Researcher: The target is a helix-turn-helix transcriptional regulator from Ruminococcus: MPAKKITANDVISKRLRSIRAGNDITQAKIAKRLSMTQTAVSRWERQFGTMNAEQIVTYCKIIGANPEEIFAEYCRERSVRR

The starting antibody Fv, numbered sequentially along each chain, is: VH: QVQLVQSGAEVKKPGSSVKVSCKASGGTLSKSVISWVRQAPGQGLEWMGWINPFISYINYAQKFQGRVIITADESSNTAYMELNSLKSEDTAVYYCAKIKAIEDDDGILDFIGALDIWGQGTMVTVSS VL: DIVLTQTPLSLPVSLGDQASISCRSSQSLLDDDGDNLLHWYLQKPGQSPKLLIYKASNRESGVPDRFSGSGSGTDFTLKISRVEAEDLGVYFCSQKYEDGPITFGAGTKLELK

Co-folded model of the target and the binder:
């Protein structure tokens, strides 16, 4: 099988899951707070680059992440991976 | 303080569509989760779906998936519910209602699943 | 979907009576924050529903203190200590648990004897 290419979304997804789990926050809790489904929250976490600015700020604040730092990291990862 | 004012009663033929409007006043729609609930004559309440315009999220009740379209227009401060392929069983009063929200110390809205503000209701009659 | 069963379906009263309405859930509505996600509404004839109690026991602003809610898990009660004419109508319980749909009880009609 060919090696799977790691995307900026993959890097950020791992980062976000680590922060969320480290603060004992479940995707179900986020879904409840935002009136979303857990599946939709999971999609945001896996596909960071598809979120708009308000979604990024809201998600990051809930999990205890700095949205400026996460977005800057995403931009750096995108530029390195072309 | 927030008020929800709905469009007027409609009489429709089977197979057609209806679009009910729900205009917010005394507050902004962008910070409100708007739910749609219907009540057939002499019957109970039935949830149809909601829209959270702030995060661009819409959730439909499974029964209505594929037949209902819920939207919001922030420029007019109005939410809409469109129900397609109408049947006589769709004869009901349609309500929009706001999900109760409590703002925490960090300014994040926490939505409680109670419906604290209701529109006046829109009677939709489907008859041949 | 979570089923809410209200009893009684009709409750005849005299003004000044105490009234008690039950709502039973097909599964626990107690969340991991310790909140019971059960809510109560009154719908007066010809009007929209109006929120009375949220999260089992919290009175909504402007609701008289003769209304009280209690219960936990699957069994919930709405009490009216002294029924007034303006309290007549249909009472509904509702729930929103986690990412599930909103569901409602069938209603309890509070009416004069």
């Amino acid at each position: 099988m060919p090696a799977k290419k790691i995307t900026a979304n993959d890097v950020i997804s791992k980062r976000l899951r680590s922060i969320r789990a480290g603060n004992d926050i479940t995707q179900a809790k986020i879904a409840k707070r935002l009136s979303m489904t857990q599946t939709a929250v999971s999609r945001w976490e896996r596909q960071f680059g598809t979120m708009n600015a308000e979604q990024i700020v809201t998600y990051c604040k809930i999990i205890g992440a700095n949205p400026e730092e996460i977005f800057a990291e995403y931009c750096r990862e995108r530029s390195v991976r072309r | 303080q927030v008020q929800l004012v709905q469009s007027g009663a409609e009489v429709k033929k089977p197979g057609s569509s209806v679009k009910v409007s729900c205009k917010a006043s005394g507050g902004t729609l962008s910070k409100s989760v708007i739910s749609w609930v219907r009540q057939a004559p002499g019957q109970g309440l039935e949830w149809m779906g909601w829209i959270n315009p702030f995060i661009s999220y819409i959730n439909y009740a499974q029964k209505f998936q594929g037949r209902v379209i819920i939207t919001a227009d922030e420029s007019s401060n109005t939410a809409y519910m469109e129900l397609n392929s109408l049947k006589s069983e769709d004869t009901a009063v349609y309500y929009c209602a706001k999900i109760k929200a409590i703002e925490d110390d960090d300014g994040i809205l926490d939505f409680i699943g109670a419906l604290d503000i209701w529109g006046q209701g829109t009677m939709v009659t489907v008859s041949s | 979907d979570i089923v809410l069963t209200q009893t009684p379906l009709s409750l005849p009263v005299s003004l000044g009576d105490q009234a008690s309405i039950s709502c039973r859930s097909s599964q626990s509505l107690l969340d991991d924050d310790g909140d019971n996600l059960l809510h109560w509404y009154l719908q007066k004839p010809g009007q929209s529903p109006k929120l009375l109690i949220y999260k089992a026991s919290n009175r909504e602003s402007g609701v008289p203190d003769r209304f009280s809610g209690s219960g936990s898990g699957t069994d919930f009660t709405l009490k009216i200590s002294r029924v007034e004419a303006e309290d007549l109508g249909v009472y509904f319980c509702s729930q929103k648990y986690e990412d599930g749909p909103i569901t409602f009880g069938a209603g309890t009609k509070l009416e004069l004897k």

Where do they meet?

Modeller: Around target Lys29, Lys32 and Arg33 on a helix, the following Leu34 to Ala40 stretch, and nearby Trp44, Glu54 and Gln55. All structures and binding outcomes here are computed predictions, not measurements.

Researcher: The first step pairs heavy-chain D104Q with light-chain D99T. Asp104 salt-bridges target Arg33; Asp99 contacts target Thr37 and Gln38.

Modeller: The pair is predicted to be tolerated, though the variant has no reliable pose to interpret. The starting design remains the parent.

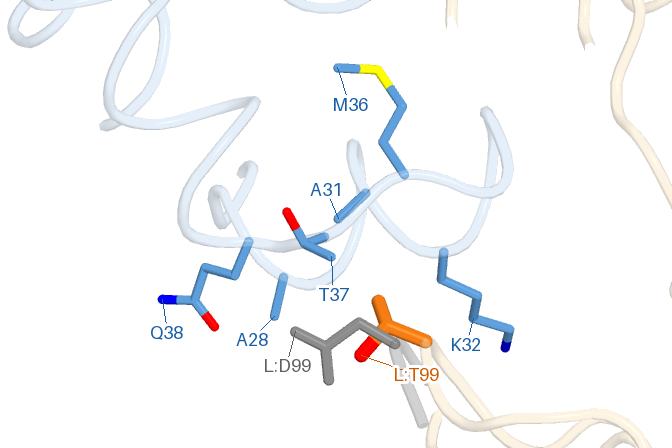
Light-chain D99T (old side chain gray, new orange) beside target Thr37 and Gln38 (blue). In every panel, a dashed line is a polar contact in that particular model; the text goes by what most predictions agree on, which may be fewer bonds.

Researcher: And heavy-chain N52Y with F54V? Asn52 hydrogen-bonds to target Leu34's backbone; Phe54 rests against target Glu54.

Modeller: Predicted to be tolerated, without displacing the parent. Tyr52 only grazes Leu34, while Val54 still meets Glu54.

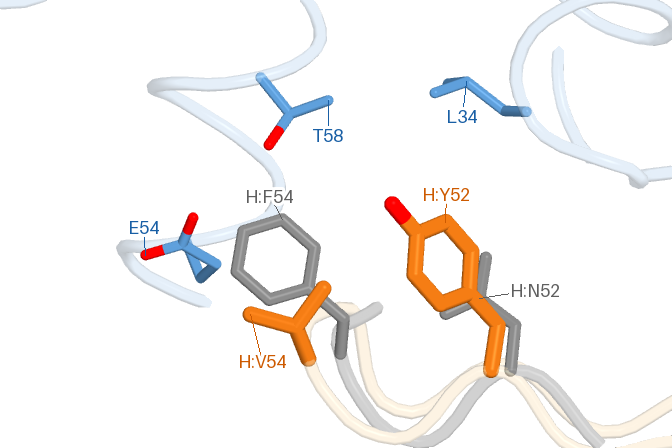
Heavy-chain N52Y and F54V with target Leu34, Glu54 and Thr58.

Researcher: Light-chain D32N and L37M, whose original residues skim target Lys29 and Lys32?

Modeller: The prediction is neutral, so the parent stays. Asn32 has no stable contact and Met37 skims Lys32, suggesting little was at stake.

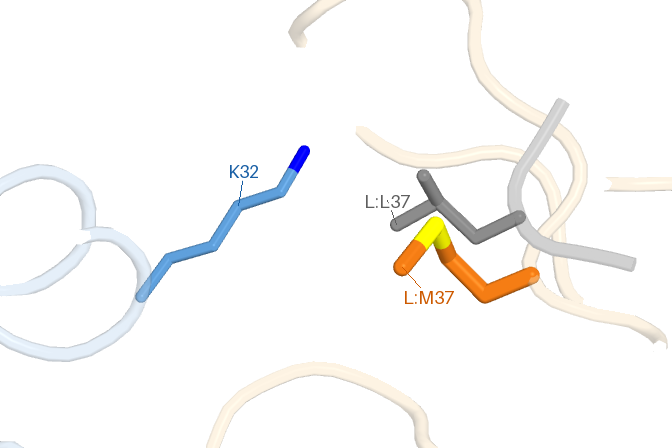
Light-chain L37M with target Lys32.

Researcher: What about heavy-chain F111R with light-chain Y97H? Phe111 lies against target Leu34; Tyr97 has no lasting contact.

Modeller: This step is predicted to be strongly advantageous and becomes the parent. Arg111 hydrogen-bonds to the backbones of target Lys32 and Arg33, while His97 finds no steady partner. Heavy-chain Asp110 gains a salt bridge to target Lys29, and light-chain Asp99 gains hydrogen bonds to target Thr39. That polar network may help, but neither edit can be credited alone.

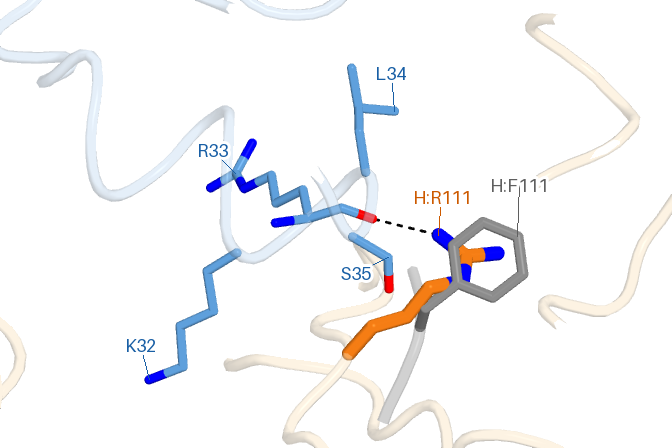
Heavy-chain F111R with target Lys32 through Ser35.

Researcher: Heavy-chain I112D and light-chain D32W? Ile112 brushes target Lys32, and Asp32 now brushes target Ala28.

Modeller: They are predicted to be damaging. Asp112 salt-bridges Lys32 and Trp32 leans on Ala28, but heavy-chain Asp110 and light-chain Asp33 lose their bridges to target Lys29, perhaps outweighing those gains.

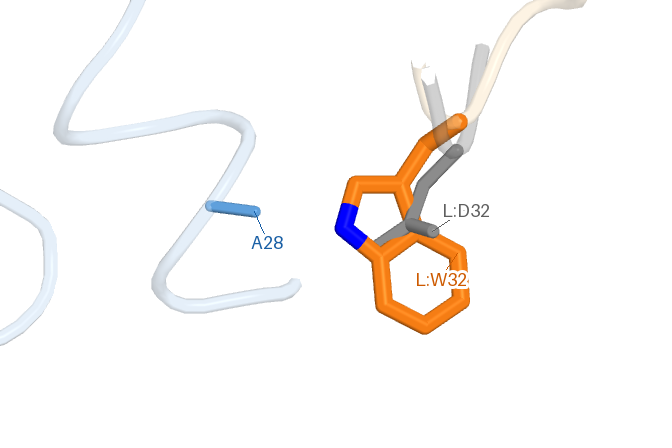
Light-chain D32W with target Ala28.

Researcher: Heavy-chain F54L with light-chain D99W? Phe54 meets target Glu54; Asp99 sits against target Thr37 and hydrogen-bonds to Gln38 and Thr39.

Modeller: Severely damaging, by prediction, with no dependable pose. Tryptophan cannot accept hydrogen bonds as aspartate does, which may matter.

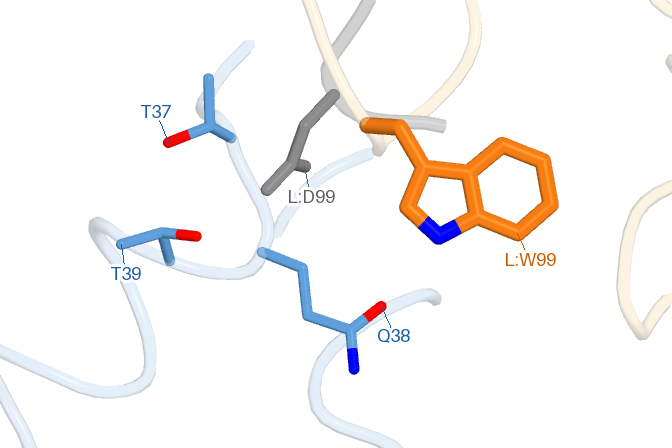
Light-chain D99W with target Thr37, Gln38 and Thr39.

Researcher: Light-chain D99N alters that same residue, alongside heavy-chain I55V. Ile55 nestles among target Leu34, Met36, Trp44 and Thr58.

Modeller: Though conservative, the pair is predicted to be very damaging. The pose is uncertain; a less filled hydrophobic patch or the lost charge could be responsible.

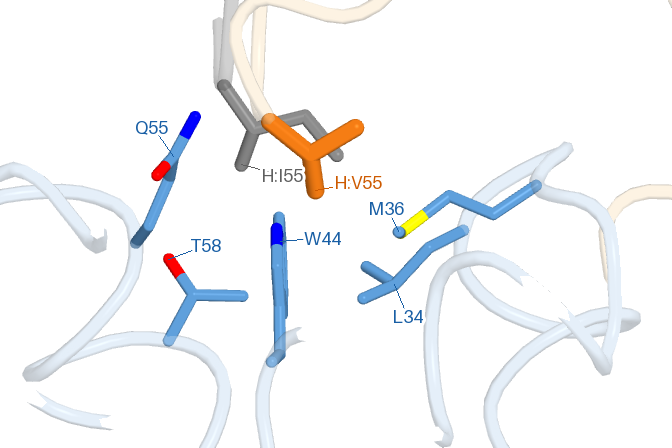
Heavy-chain I55V, overlaid on the parent's pose, with target Leu34, Met36 and Trp44.

Researcher: Heavy-chain F54P and S56L? Phe54 contacts target Glu54, and Ser56 grazes target Asn52 and Gln55.

Modeller: This is predicted to be damaging. Pro54 hardly reaches Glu54, Leu56 stays peripheral, and heavy-chain Tyr57 loses its packing against target Ser35. Proline may distort the loop.

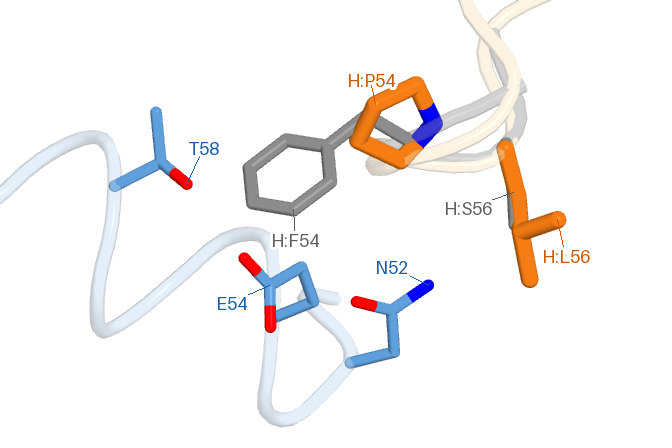
Heavy-chain F54P and S56L with target Asn52, Glu54 and Thr58.

Researcher: Heavy-chain N52L with Y57F? Asn52 bonds to target Leu34; Tyr57 covers target Ser35, Met36 and Ala40 and hydrogen-bonds to Thr37.

Modeller: The predicted effect is highly damaging, and no clear pose emerges. Both edits remove hydrogen-bonding groups, a plausible cause.

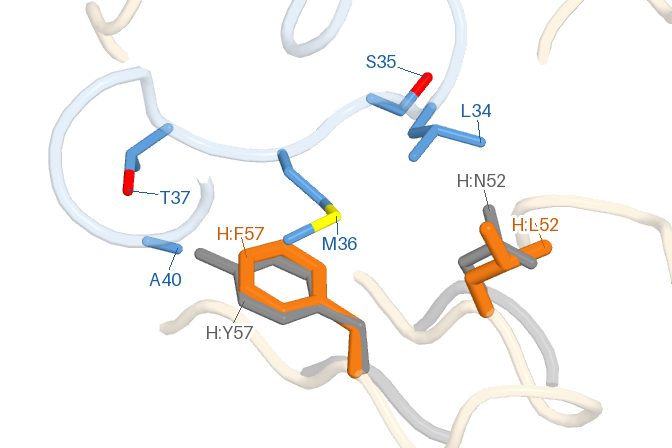
Heavy-chain N52L and Y57F with target Leu34 through Thr37.

Researcher: Heavy-chain Y57L and light-chain D99S, where both original residues touch target Thr37?

Modeller: Together they are predicted to be severely damaging. Contacts cannot be assigned, but the shorter side chains probably give up hydrogen bonds along target Thr37 to Thr39.

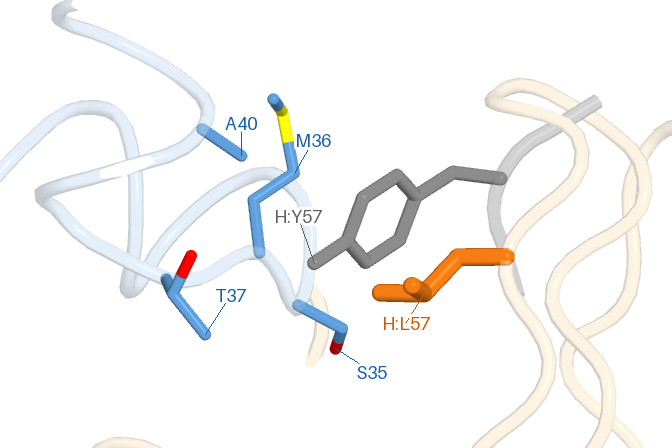
Heavy-chain Y57L with target Ser35, Met36, Thr37 and Ala40.

Researcher: Heavy-chain I55T and L109K? Ile55 occupies the hydrophobic patch; Leu109 skims target Arg33.

Modeller: Very damaging in the prediction, without a trustworthy pose. Threonine may be too small and polar for the patch, or Arg33 may repel the lysine.

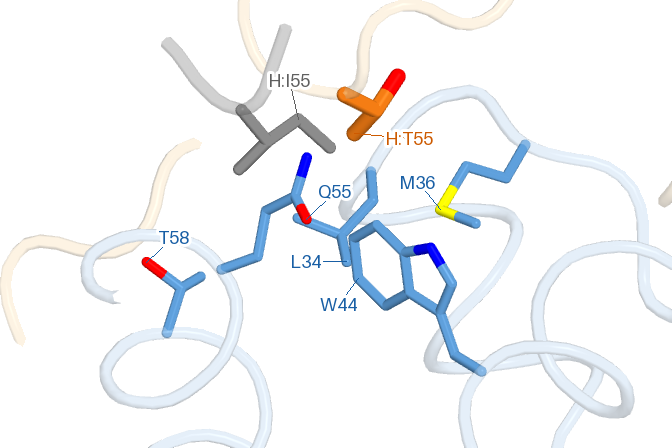
Heavy-chain I55T with target Leu34, Met36 and Trp44.

Researcher: Heavy-chain N52I with light-chain D99Q? Asn52 bonds to target Leu34, Asp99 to target Gln38 and Thr39.

Modeller: This step is predicted to be strongly damaging, leaving the placement unresolved. Isoleucine's side chain cannot hydrogen-bond, and glutamine is longer than aspartate and uncharged; either might matter.

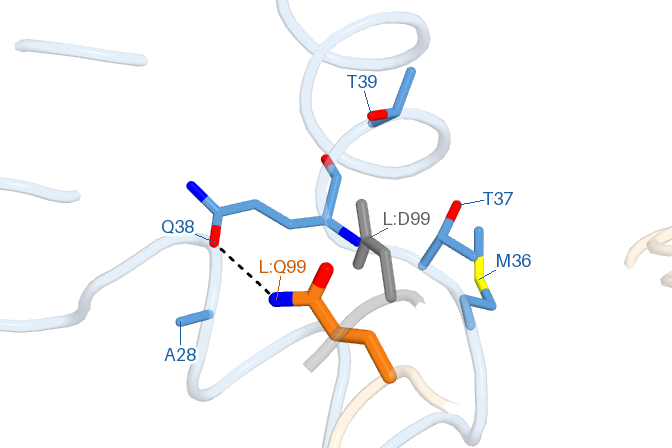
Light-chain D99Q with target Thr37, Gln38 and Thr39.

Researcher: Heavy-chain I108V and light-chain L37F? Ile108 presses against target Arg33, Leu37 against target Lys32.

Modeller: The prediction is again highly damaging, with no settled pose. Lost packing or crowding by phenylalanine is possible, but unconfirmed.

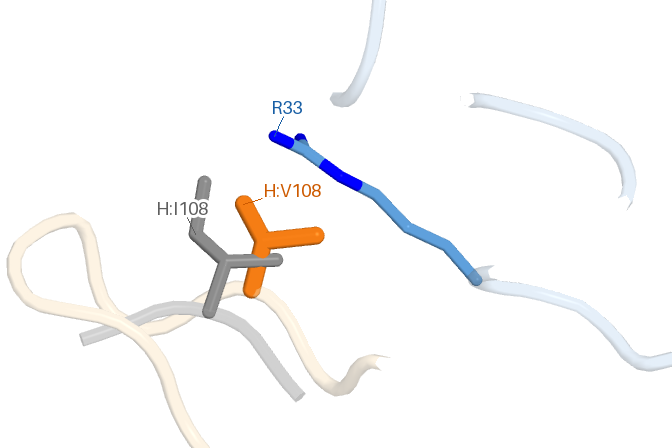
Heavy-chain I108V, overlaid on the parent's pose, with target Arg33.

Researcher: Heavy-chain D110I with R111F? Asp110 salt-bridges target Lys29 and Arg33; Arg111 bonds to the target backbone at Lys32 and Arg33.

Modeller: The pair is predicted to be advantageous and is carried forward. Ile110 lies against Lys32 and Arg33. The restored Phe111 keeps the backbone bond to Lys32 and covers target Arg33 and Ser35, while heavy-chain Trp50 gains a hydrogen bond to Ser35. Packing along the basic residues' carbon chains apparently offsets the lost salt bridges, including light-chain Asp35's to Lys32. Arginine at 111 is evidently not essential.

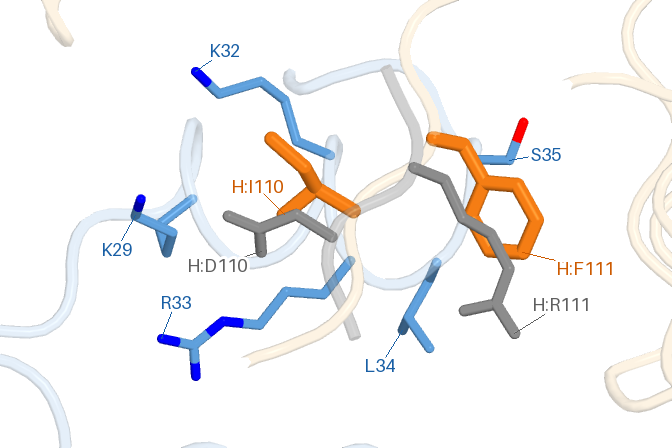
Heavy-chain D110I and R111F with target Lys29, Lys32, Arg33 and Ser35.

Researcher: Heavy-chain F54G and light-chain D31P? Phe54 touches target Glu54; Asp31 salt-bridges target Lys32.

Modeller: They are predicted to be tolerated, and the parent is unchanged. Gly54 scarcely reaches Glu54, Pro31 has no stable contact, and heavy-chain Trp50 loses its new bond, so these contacts seem dispensable.

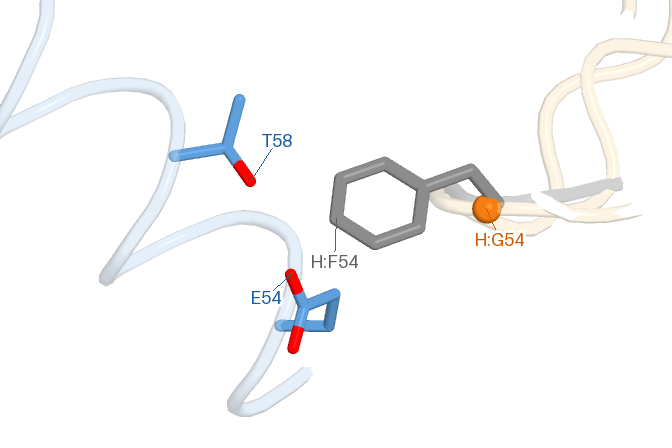
Heavy-chain F54G with target Glu54 and Thr58.

Researcher: Heavy-chain W50L with light-chain L37I? Trp50 packs against and hydrogen-bonds to target Ser35; Leu37 now lacks a steady contact.

Modeller: This is predicted to be advantageous, giving a new parent. Leu50 only brushes Ser35, Ile37 has no steady partner, and heavy-chain Tyr57 loses its bond to target Thr37's side chain. The contacts do not explain the gain.

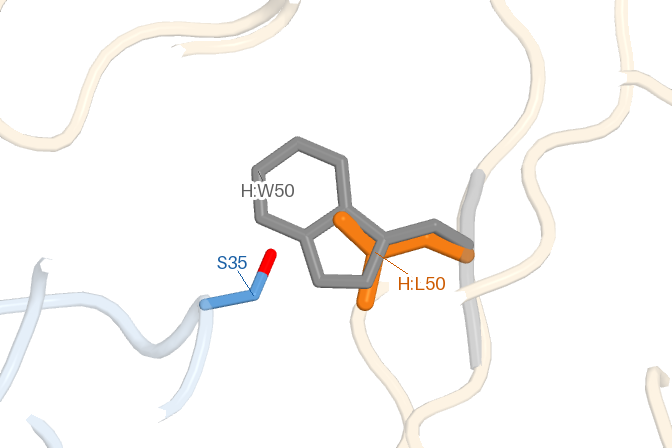
Heavy-chain W50L with target Ser35.

Researcher: Which design comes out best?

Modeller: That one, with a confidently modelled interface and predicted binding far better than the start's. It carries heavy-chain W50L and D110I and light-chain L37I and Y97H: VH: QVQLVQSGAEVKKPGSSVKVSCKASGGTLSKSVISWVRQAPGQGLEWMGLINPFISYINYAQKFQGRVIITADESSNTAYMELNSLKSEDTAVYYCAKIKAIEDDDGILIFIGALDIWGQGTMVTVSS VL: DIVLTQTPLSLPVSLGDQASISCRSSQSLLDDDGDNILHWYLQKPGQSPKLLIYKASNRESGVPDRFSGSGSGTDFTLKISRVEAEDLGVYFCSQKHEDGPITFGAGTKLELK

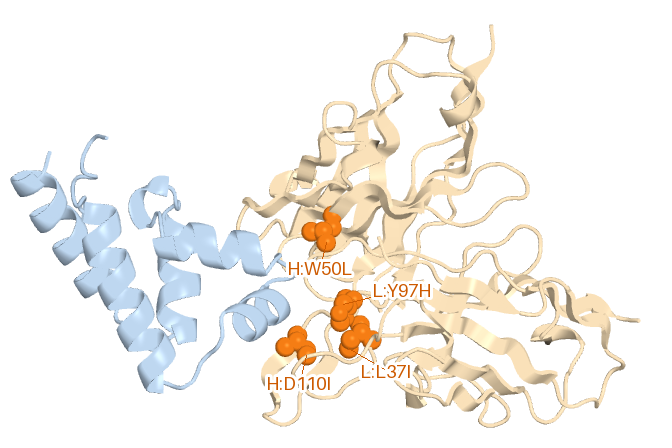
The final complex, target pale blue and binder pale orange, with changed side chains as orange spheres.

Researcher: What does this target want from a binder?

Modeller: The predictions favor heavy-chain Ile55 filling the patch at target Leu34, Met36 and Trp44, with heavy-chain Asn52 and Tyr57 and light-chain Asp99 hydrogen-bonding to the target backbone between Leu34 and Thr39. Around target Lys32 and Arg33, they favor hydrophobic heavy-chain Ile108, Ile110 and Phe111. Acids complete the rim: heavy-chain Asp104 and Asp106 for target Lys29, and light-chain Asp31 to Asp33 for target Lys32.

Heavy-chain 54 and light-chain 31 allow some variation, and heavy-chain 50 need not be aromatic. Paired edits leave individual blame uncertain, but the predictions argue against shrinking heavy-chain Ile55, removing the polar groups of heavy-chain Asn52 and Tyr57, or replacing light-chain Asp99 once it engages target Thr39.